# Fitting an antibody to a Corynebacterium DUF306 protein

The target, a DUF306 domain-containing protein from Corynebacterium: MLSLLLLLPGCGIISGGRNEALDGTWRFQDFGASAGPSSGNPGLIVTMTLDAGDVSGSTGVNSYQGTYTWKANGFFKFDELAVTERGGAPAAMVFERRFLDSIEDVRSYELVDTKLRLGDGDGGELLVFAPVP

The starting antibody Fv: VH: EVQLQESGPSLVKPSQTLSLTCSVTGDSVSSGQWSWIRKFPGNKLEYMGYIYLNGITYYHPSLKSRISITRDTSKNQHYLQLSSVTTEDTATYYCANLNRGYWGEGTLVTVSA VL: DIVLTQSPATLSVTPGDSVSLSCRASQSVSNDLHWYQQKSHESPRLLIKYAKRLMSGIPSRFSGSGSGTDFTLSINSVETEDFGMYFCQQDFDTPYTFGGGTKLEIK

Modelled complex:
């Protein structure tokens, strides 16, 4: 579901800025069906912190940071992210590639049942995050 | 194979409502983003609007007062209605799913007295 | 509204030539810039998605480059089937917009 509920005058697309419902730290929970075939989850702790248009987090091997754009109609896109270049176990590197590839394809968001669901903008789900208390 | 086919009148009089149907085979209109685009004489393309899988619509601001995009998932069709047409609405109309690269064949609609 | 300006408007070439088509956005569209080909009496065909991603079934002589505001579609060794119109399109911000097109024609 795209979020069209605006807290501001007019129903339109508002780029950037703060969305308090998105702010916070999220822990990666699962890939969606459109993220491609699963190779298994090696048990990594993968995080994403959103703060008023800034993003940072961990892929389980590397840290990443950058910015994102959101709109009230449900649009969500990461801008180019800077990622550290540490090596890890082969399974963790396969996971990281899939995670970062999915990040590049994100074009939508949905907040459902306290989870953040990131999608491809065409109904395909890519990444699911749970909130970190 | 996915196919999109526009159907409707090729001639509409000023002040009337233009109504077009997009019939989709090989994919479902209940998922994804389904759009209408028109191409004016002189090759200018205009994105008119979409209906999204959750039923929510977006319309180009210049058309918002006169456009309606709807769908019928049981017939696997989506529809364009453009009211109060003028000769400036003469164009070739396409239905599309831009994210998946699907376009209909296009249908020329002429608005003339 | 984000204006996409394509240049040149017309490009006349001989088969075998290599060409570059320009699309410039009035503000950043990140990599949400896509390239279409439209031949006479046909529907547009998506060639390149997200500035650089070549679509399945599109010949490898096509490639895309750029990000932000300045984008290029390149065709290495034009073939006779490549003549027609080329459009860029952005879906970074509404209203979504198309460029005015470049006509690729035989010299």
């Amino acid at each position: 579901m795209l979020s069209l509920l605006l807290l501001l005058p007019g129903c339109g697309i508002i780029s950037g800025g703060r969305n308090e419902a998105l702010d916070g730290t999220w822990r990666f929970q699962d890939f969606g069906a459109s993220a491609g075939p699963s190779s298994g989850n090696p048990g990594l702790i993968v995080t994403m912190t959103l703060d008023a248009g800034d993003v940072s987090g961990s892929t389980g091997v590397n840290s990443y940071q950058g910015t994102y754009t959101w709109k009230a109609n449900g649009f969500f896109k990461f801008d180019e992210l800077a990622v550290t270049e540490r090596g890890g176990a082969p399974a963790a590197m396969v996971f990281e590639r899939r995670f970062l590839d999915s990040i590049e394809d994100v074009r939508s968001y949905e907040l459902v049942d306290t989870k953040l669901r990131l999608g491809d903008g065409d109904g395909g789900e890519l990444l699911v995050f749970a909130p970190v208390p | 194979e996915v196919q999109l086919q526009e159907s409707g009148p090729s001639l509409v009089k000023p002040s009337q409502t233009l109504s077009l149907t997009c019939s989709v085979t090989g994919d479902s209109v209940s998922s994804g983003q389904w759009s209408w685009i028109r191409k004016f004489p002189g090759n200018k393309l205009e994105y008119m609007g979409y209906i999204y899988l959750n039923g929510i619509t977006y319309y180009h601001p210049s058309l918002k007062s006169r456009i309606s995009i709807t769908r019928d998932t049981s017939k696997n069709q989506h529809y364009l209605q453009l009211s109060s047409v003028t000769t400036e609405d003469t164009a070739t109309y396409y239905c599309a799913n831009l994210n998946r690269g699907y376009w209909g064949e296009g249908t020329l609609v002429t608005v003339s007295a | 509204d984000i204006v996409l300006t394509q240049s040149p408007a017309t490009l006349s070439v001989t088969p075998g030539d290599s060409v570059s088509l320009s699309c410039r956005a009035s503000q950043s569209v990140s990599n949400d810039l896509h390239w279409y080909q439209q031949k006479s009496h046909e529907s547009p065909r998506l060639l390149i998605k997200y500035a650089k991603r070549l679509m399945s079934g599109i010949p490898s002589r096509f490639s895309g480059s750029g990000s932000g505001t300045d984008f290029t579609l390149s065709i290495n060794s034009v073939e006779t089937e490549d003549f027609g119109m080329y459009f860029c399109q952005q879906d970074f911000d509404t209203p979504y917009t198309f460029g005015g097109g470049t006509k690729l024609e035989i010299k």

The site had two chemically distinct patches. On one, the target's strands presented the positive side chains K71, K77 and R107 near the aromatic F75, with the acidic D105 in a neighbouring helix. This patch faced the antibody's light chain. The other was a loop running from D120 to G124, made entirely of aspartate and glycine, and it faced the heavy chain. Residues are numbered sequentially along each chain, and the antibody's are identified as heavy or light.

All structures and binding outcomes here were predicted by computer, and none was measured. Each mutant was built on the baseline, the best design up to that point, and compared with it.

## The basic patch and the edge of the loop

The first mutant, light D93->N, had weaker predicted binding than the starting design. In CDR-L3, the aspartate had formed a salt bridge with the target's K71, whereas the asparagine made a neutral hydrogen bond to it. The two side chains are nearly the same size and shape, so the comparison suggests that the negative charge itself mattered here. The aspartate stayed.

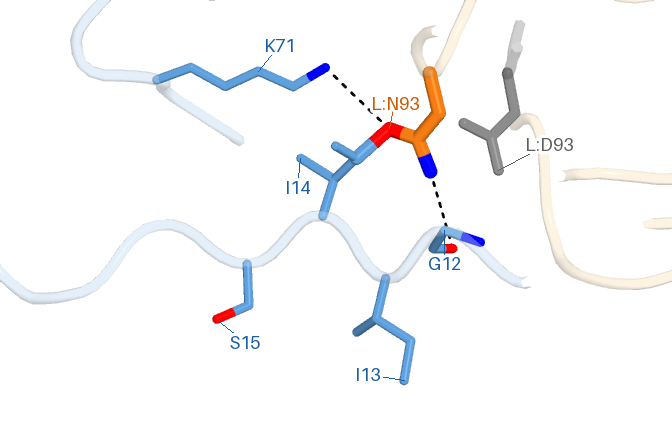
Light D93->N near the target's K71 and G12 to S15, with the old side chain in gray, the new one in orange and target residues in blue. These views use one predicted model apiece and draw its polar contacts as dashes; a bond that most other predictions lack is treated as absent in the text.

With heavy L53->V + light Y50->N, computed binding went down sharply. The leucine in CDR-H2 had rested against the target's G123, and the tyrosine in CDR-L2 had lain against R107. Both replacements were smaller and may have covered less of those surfaces. However, the mutant could not be placed reliably on the target, so its contacts offered no way to divide the blame. Neither substitution was kept.

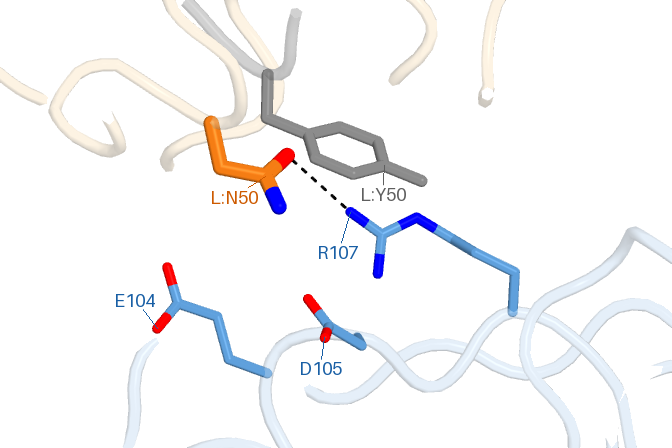
Light Y50->N, shown with the target's E104, D105 and R107.

Heavy L53->R + light F92->Y was computed to be favorable and became the baseline. The arginine kept the leucine's contact with G123 and added a salt bridge to the target's E110. The tyrosine did what the phenylalanine had done, touching F75 and K77 while its backbone hydrogen-bonded to K71. Nearby, heavy N99 gained contact with G121 and a hydrogen bond to D122, while heavy R100 lost its hydrogen bond to the D122 backbone. A positive charge beside this acidic region is a plausible reason for the gain, though the substitutions were not tested separately.

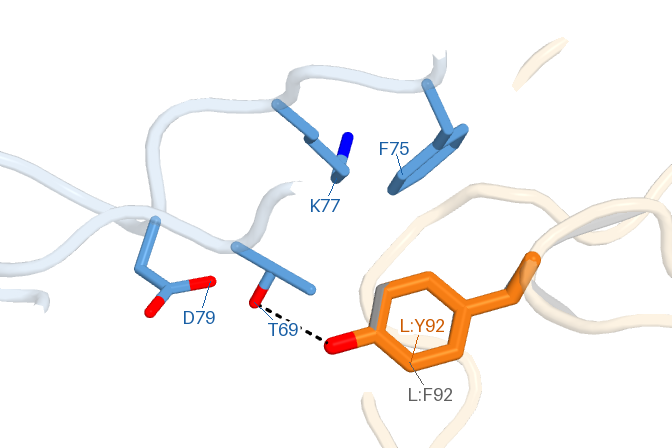
Light F92->Y beside the target's T69, F75, K77 and D79.

Predicted binding was far weaker for light D93->I, and the baseline stood. Isoleucine can offer the target's K71 neither the aspartate's salt bridge nor the hydrogen bond that asparagine had made. No dependable bound structure emerged, but the two mutants at this position fit a simple reading: losing the charge was costly, and losing polarity as well cost more.

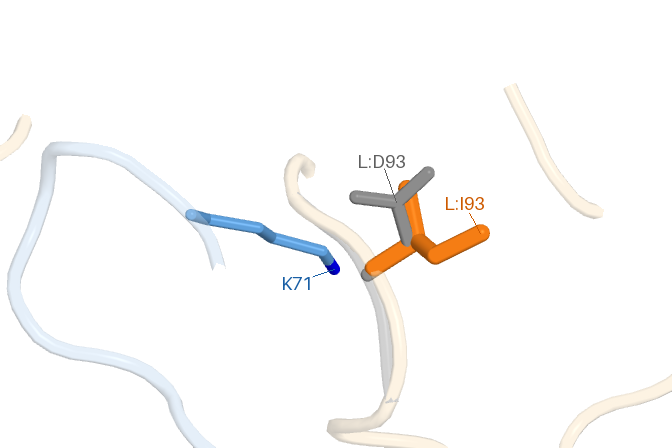
Light D93->I laid onto the earlier design's pose, with the target's K71.

## CDR-H1, CDR-H2 and their light-chain counterparts

Heavy G32->R made predicted binding stronger and was carried forward. The glycine in CDR-H1 had only grazed the target's D122, while the arginine lay against it. The gain came even though heavy R53 lost its salt bridge to E110. As the sole substitution, the arginine can take the credit, probably because it added contact surface and brought positive charge toward an acidic loop. It did not form a salt bridge in this particular structure.

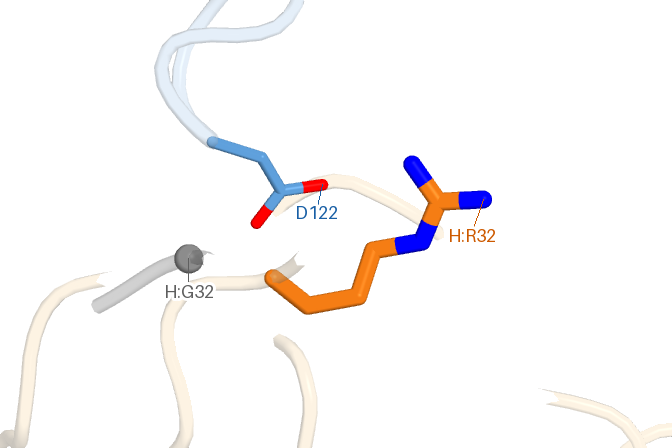
Heavy G32->R next to the target's D122.

The pair heavy R53->H + light Y50->E was computed to be unfavorable and was set aside. Histidine preserved the contact with G123, although it would usually lack arginine's positive charge. The glutamate traded the tyrosine's contact with R107 for a salt bridge, but it also sat close to the target's negatively charged D105. That repulsion may have offset the new attraction, a hazard wherever opposite charges sit side by side on a target. The histidine could have contributed too.

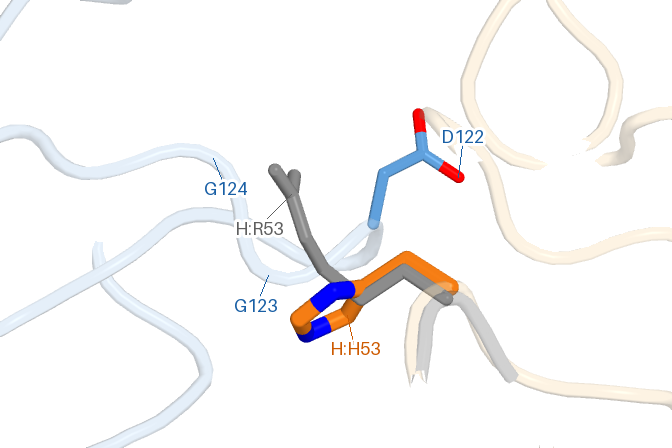
Heavy R53->H alongside the target's D122, G123 and G124.

Computed binding fell a long way with heavy Y52->V + light Y50->F. The heavy-chain tyrosine had rested against D122 and G123 and hydrogen-bonded to the G123 backbone, whereas the short valine made no consistent contact with the target. The phenylalanine still lay against R107, as the light-chain tyrosine had. Elsewhere, light Y92 lost touch with F75 and K77. These changes point more toward the valine than the missing hydroxyl at light 50, without proving it. Both tyrosines remained in the baseline.

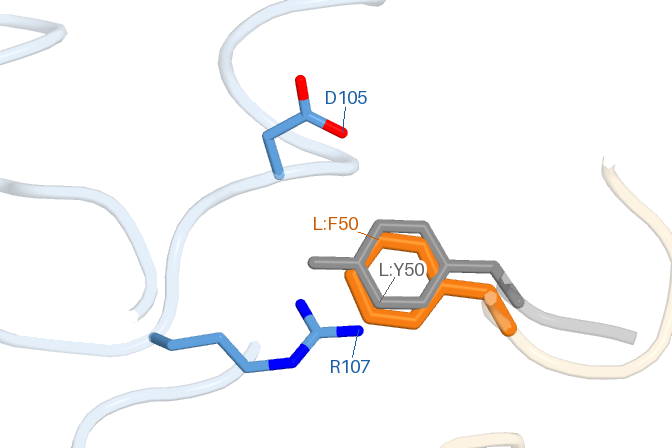
Light Y50->F with the target's D105 and R107.

## The CDR-L1 side of the interface

Heavy S31->P + light D32->I gave much weaker predicted binding and was dropped. The serine had been marginal, just brushing the target's D122. The aspartate in CDR-L1 had been central, lying against K77 and forming salt bridges with both K77 and R107. With no trustworthy pose to inspect, the likeliest explanation is that isoleucine left those positive charges without their partner. Proline restricts the backbone, so it might also have disturbed CDR-H1.

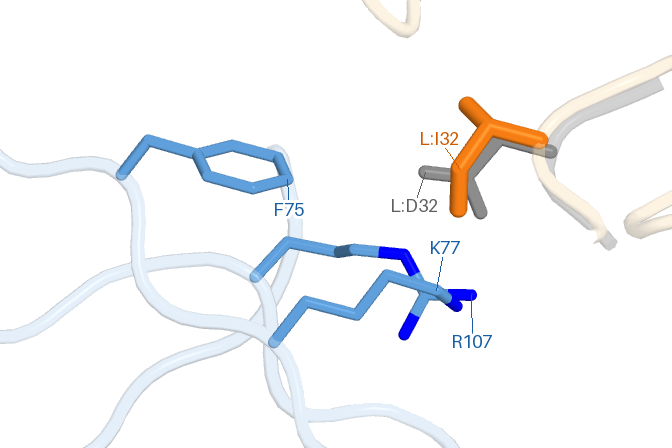
Light D32->I superimposed on the earlier design's pose, with the target's F75, K77 and R107.

Next came heavy R53->G + light S30->K, computed to be strongly unfavorable. Glycine removed the side chain that had touched G123, while lysine put a positive charge where a small serine had sat against the target's own K77. Either lost contact or charge repulsion could account for the drop, but the predicted complex was too uncertain to show which. The baseline was unchanged.

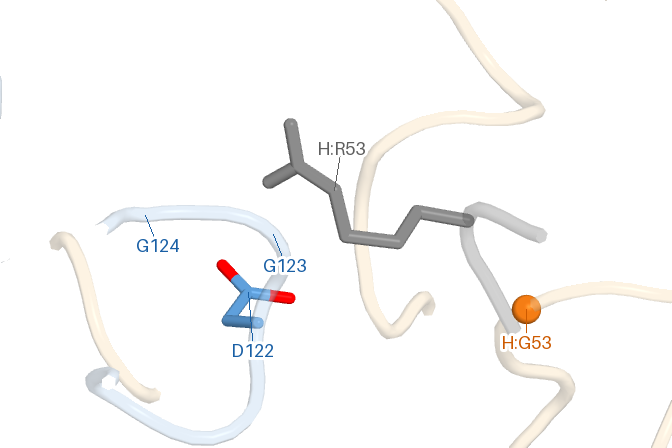
Heavy R53->G beside the target's D122, G123 and G124.

## CDR-H3 and the acidic loop

For heavy N99->S + light Y92->V, computed binding went down steeply, and neither substitution was retained. The asparagine had touched G121 and D122 and hydrogen-bonded to D122, while the shorter serine merely rested against D122. The valine made no lasting contact, giving up the tyrosine's hold on F75 and K77 and its backbone bond to K71. There were small rearrangements: heavy Q33 met D122, heavy R100 hydrogen-bonded to the target's S34, and light S30 swapped its packing with K77 for a hydrogen bond. These apparently could not make up for the contact lost on both patches.

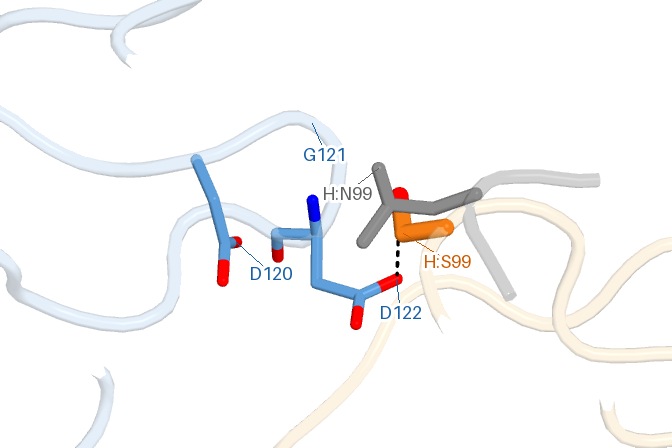
Heavy N99->S facing the target's D120, G121 and D122.

Predicted binding grew stronger with heavy Y52->R + heavy N99->F, which became the new baseline. The arginine left the tyrosine's contacts with D122 and G123 behind and hydrogen-bonded to the backbone of the target's N73. The phenylalanine gave up the asparagine's hydrogen bond but spread across D120, G121 and D122. Light Y92 lost its contact with K77. Glycine leaves a loop's backbone exposed, which may explain why a flat ring could suit such a polar stretch. How much each substitution contributed remained unknown.

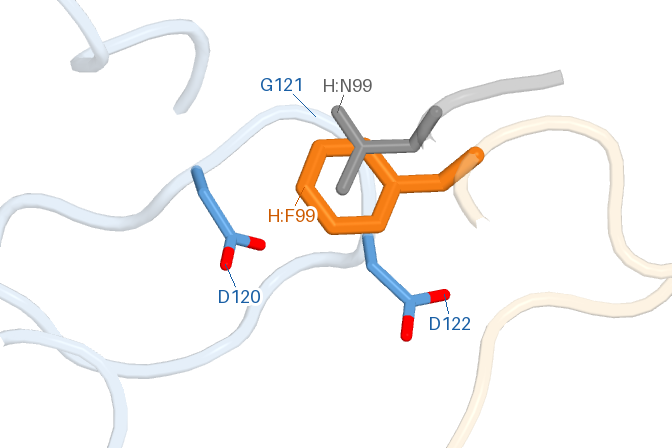
Heavy N99->F against the target's D120, G121 and D122.

Heavy F99->G + light T94->S lowered computed binding greatly and was rejected. Where the ring had covered D120 through D122, glycine made only glancing contact with G121 and D122, and heavy N97 lost the hydrogen bond it had by then made to D122. The serine hydrogen-bonded to N73, which the threonine had scarcely reached. Heavy R100 also came against D122, and heavy Q33 shifted to a backbone-to-backbone bond with it. The large loss despite these additions suggests that coverage from heavy 99 mattered more.

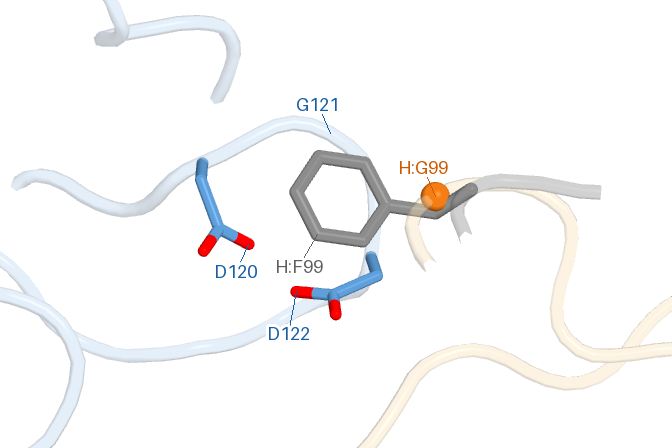
Heavy F99->G with the target's D120, G121 and D122.

Heavy N97->G + heavy F99->E was computed to be unfavorable, so the baseline held. Glycine removed the asparagine's hydrogen bond to D122 and made no stable contact of its own. Glutamate still touched G121 and D122, but placed its negative charge near D120. Heavy Q33 again bonded backbone to backbone with D122, and light Y92 regained K77. The lost hydrogen bond and the meeting of like charges are both reasonable explanations for the decline.

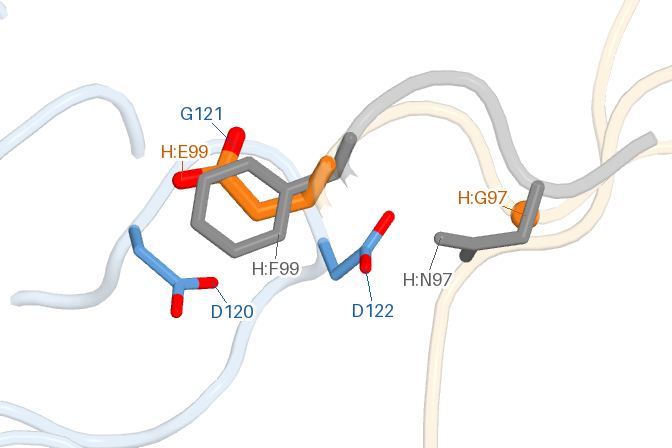
Heavy F99->E + heavy N97->G near the target's D120, G121 and D122.

## Polar contacts around K71, K77 and E110

With heavy N54->L + light D93->S, predicted binding was weaker. In the baseline, the asparagine hydrogen-bonded to the target's E110, which the leucine hardly touched. The serine similarly had little contact with K71, in place of the aspartate's salt bridge, and light D32 no longer rested against K77. The result agreed with the earlier losses at light 93, but left the separate importance of heavy N54 unresolved. The pair was discarded.

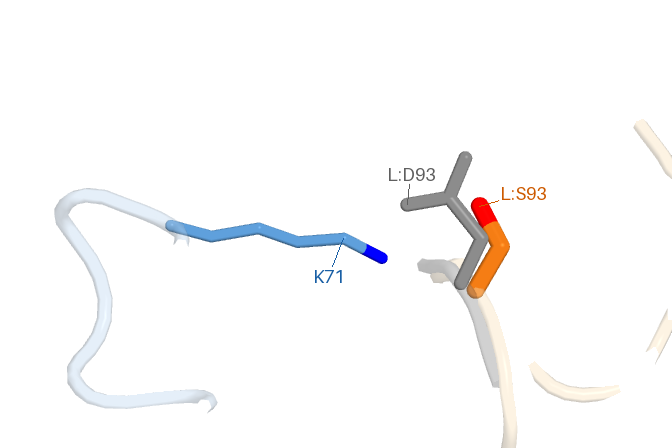
Light D93->S near the target's K71.

Computed binding dropped heavily for heavy R32->S + light D32->S, which was also discarded. In this baseline, heavy R32 lay against D122 and formed a salt bridge with it, while light D32 did the same with K77 and R107. The mutant had no reliable pose. Short, neutral serines presumably removed charge pairing from both patches at once.

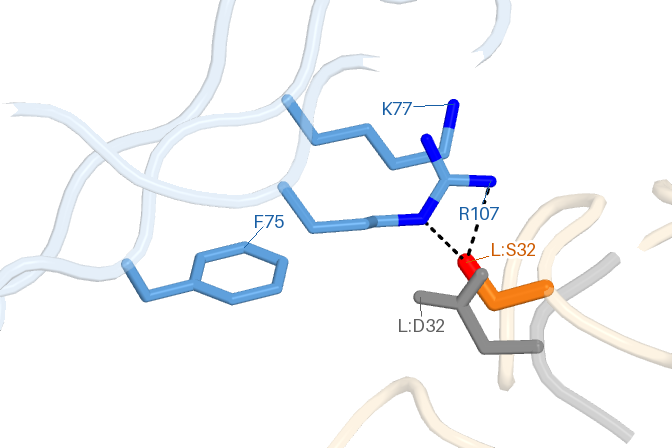
Light D32->S with the target's F75, K77 and R107.

Light S30->T left predicted binding essentially unchanged. The serine had rested against the target's K77, and the threonine hydrogen-bonded to it. Either small hydroxyl-bearing residue seemed acceptable there, and the baseline kept its serine.

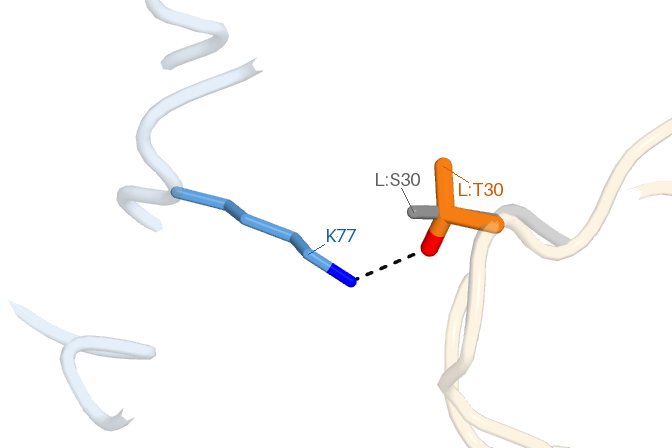
Light S30->T beside the target's K77.

## The resulting interface

The best design overall carried heavy G32->R + heavy Y52->R + heavy L53->R + heavy N99->F + light F92->Y. Its predicted binding was far stronger than the starting design's, and its interface was modelled with confidence.

Its sequence: VH: EVQLQESGPSLVKPSQTLSLTCSVTGDSVSSRQWSWIRKFPGNKLEYMGYIRRNGITYYHPSLKSRISITRDTSKNQHYLQLSSVTTEDTATYYCANLFRGYWGEGTLVTVSA VL: DIVLTQSPATLSVTPGDSVSLSCRASQSVSNDLHWYQQKSHESPRLLIKYAKRLMSGIPSRFSGSGSGTDFTLSINSVETEDFGMYFCQQDYDTPYTFGGGTKLEIK

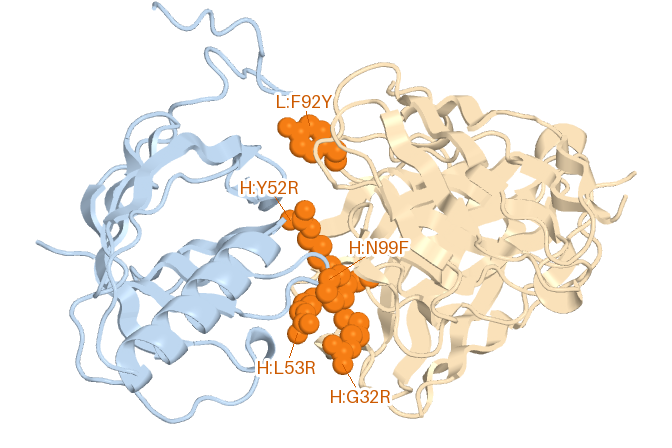
The whole final complex, with the target in pale blue, the antibody in pale orange and the side chains that differ from the start as orange spheres.

The predictions favor positive charge and broad coverage around the target's acidic loop. In the final structure, heavy R32, R53 and R100 all formed salt bridges with D122, supported by hydrogen bonds from heavy N97 and the backbone of heavy Q33. Heavy F99 covered D120 through D122. At the edges, the long side chain of heavy R52 reached the backbone of N73, and polar heavy N54 bonded to E110.

Across the basic patch, the predictions favor aspartate at light 93 for K71, and at light 32 for K77 and R107, where light N31 added hydrogen bonds. They also favor aromatic rings at light 50 and 92, against R107 and F75 respectively, and a small polar residue at light 30. Light R53 supplied the positive partner for D105.

The clearest thing to avoid is removing the charge at light 93. Evidence from paired substitutions also argues against neutralizing light 32, shortening heavy 52, 53 or 99, or losing the rings at light 50 and 92. The same mutants caution against placing an acid near the target's D105 or D120, or a lysine beside its K77.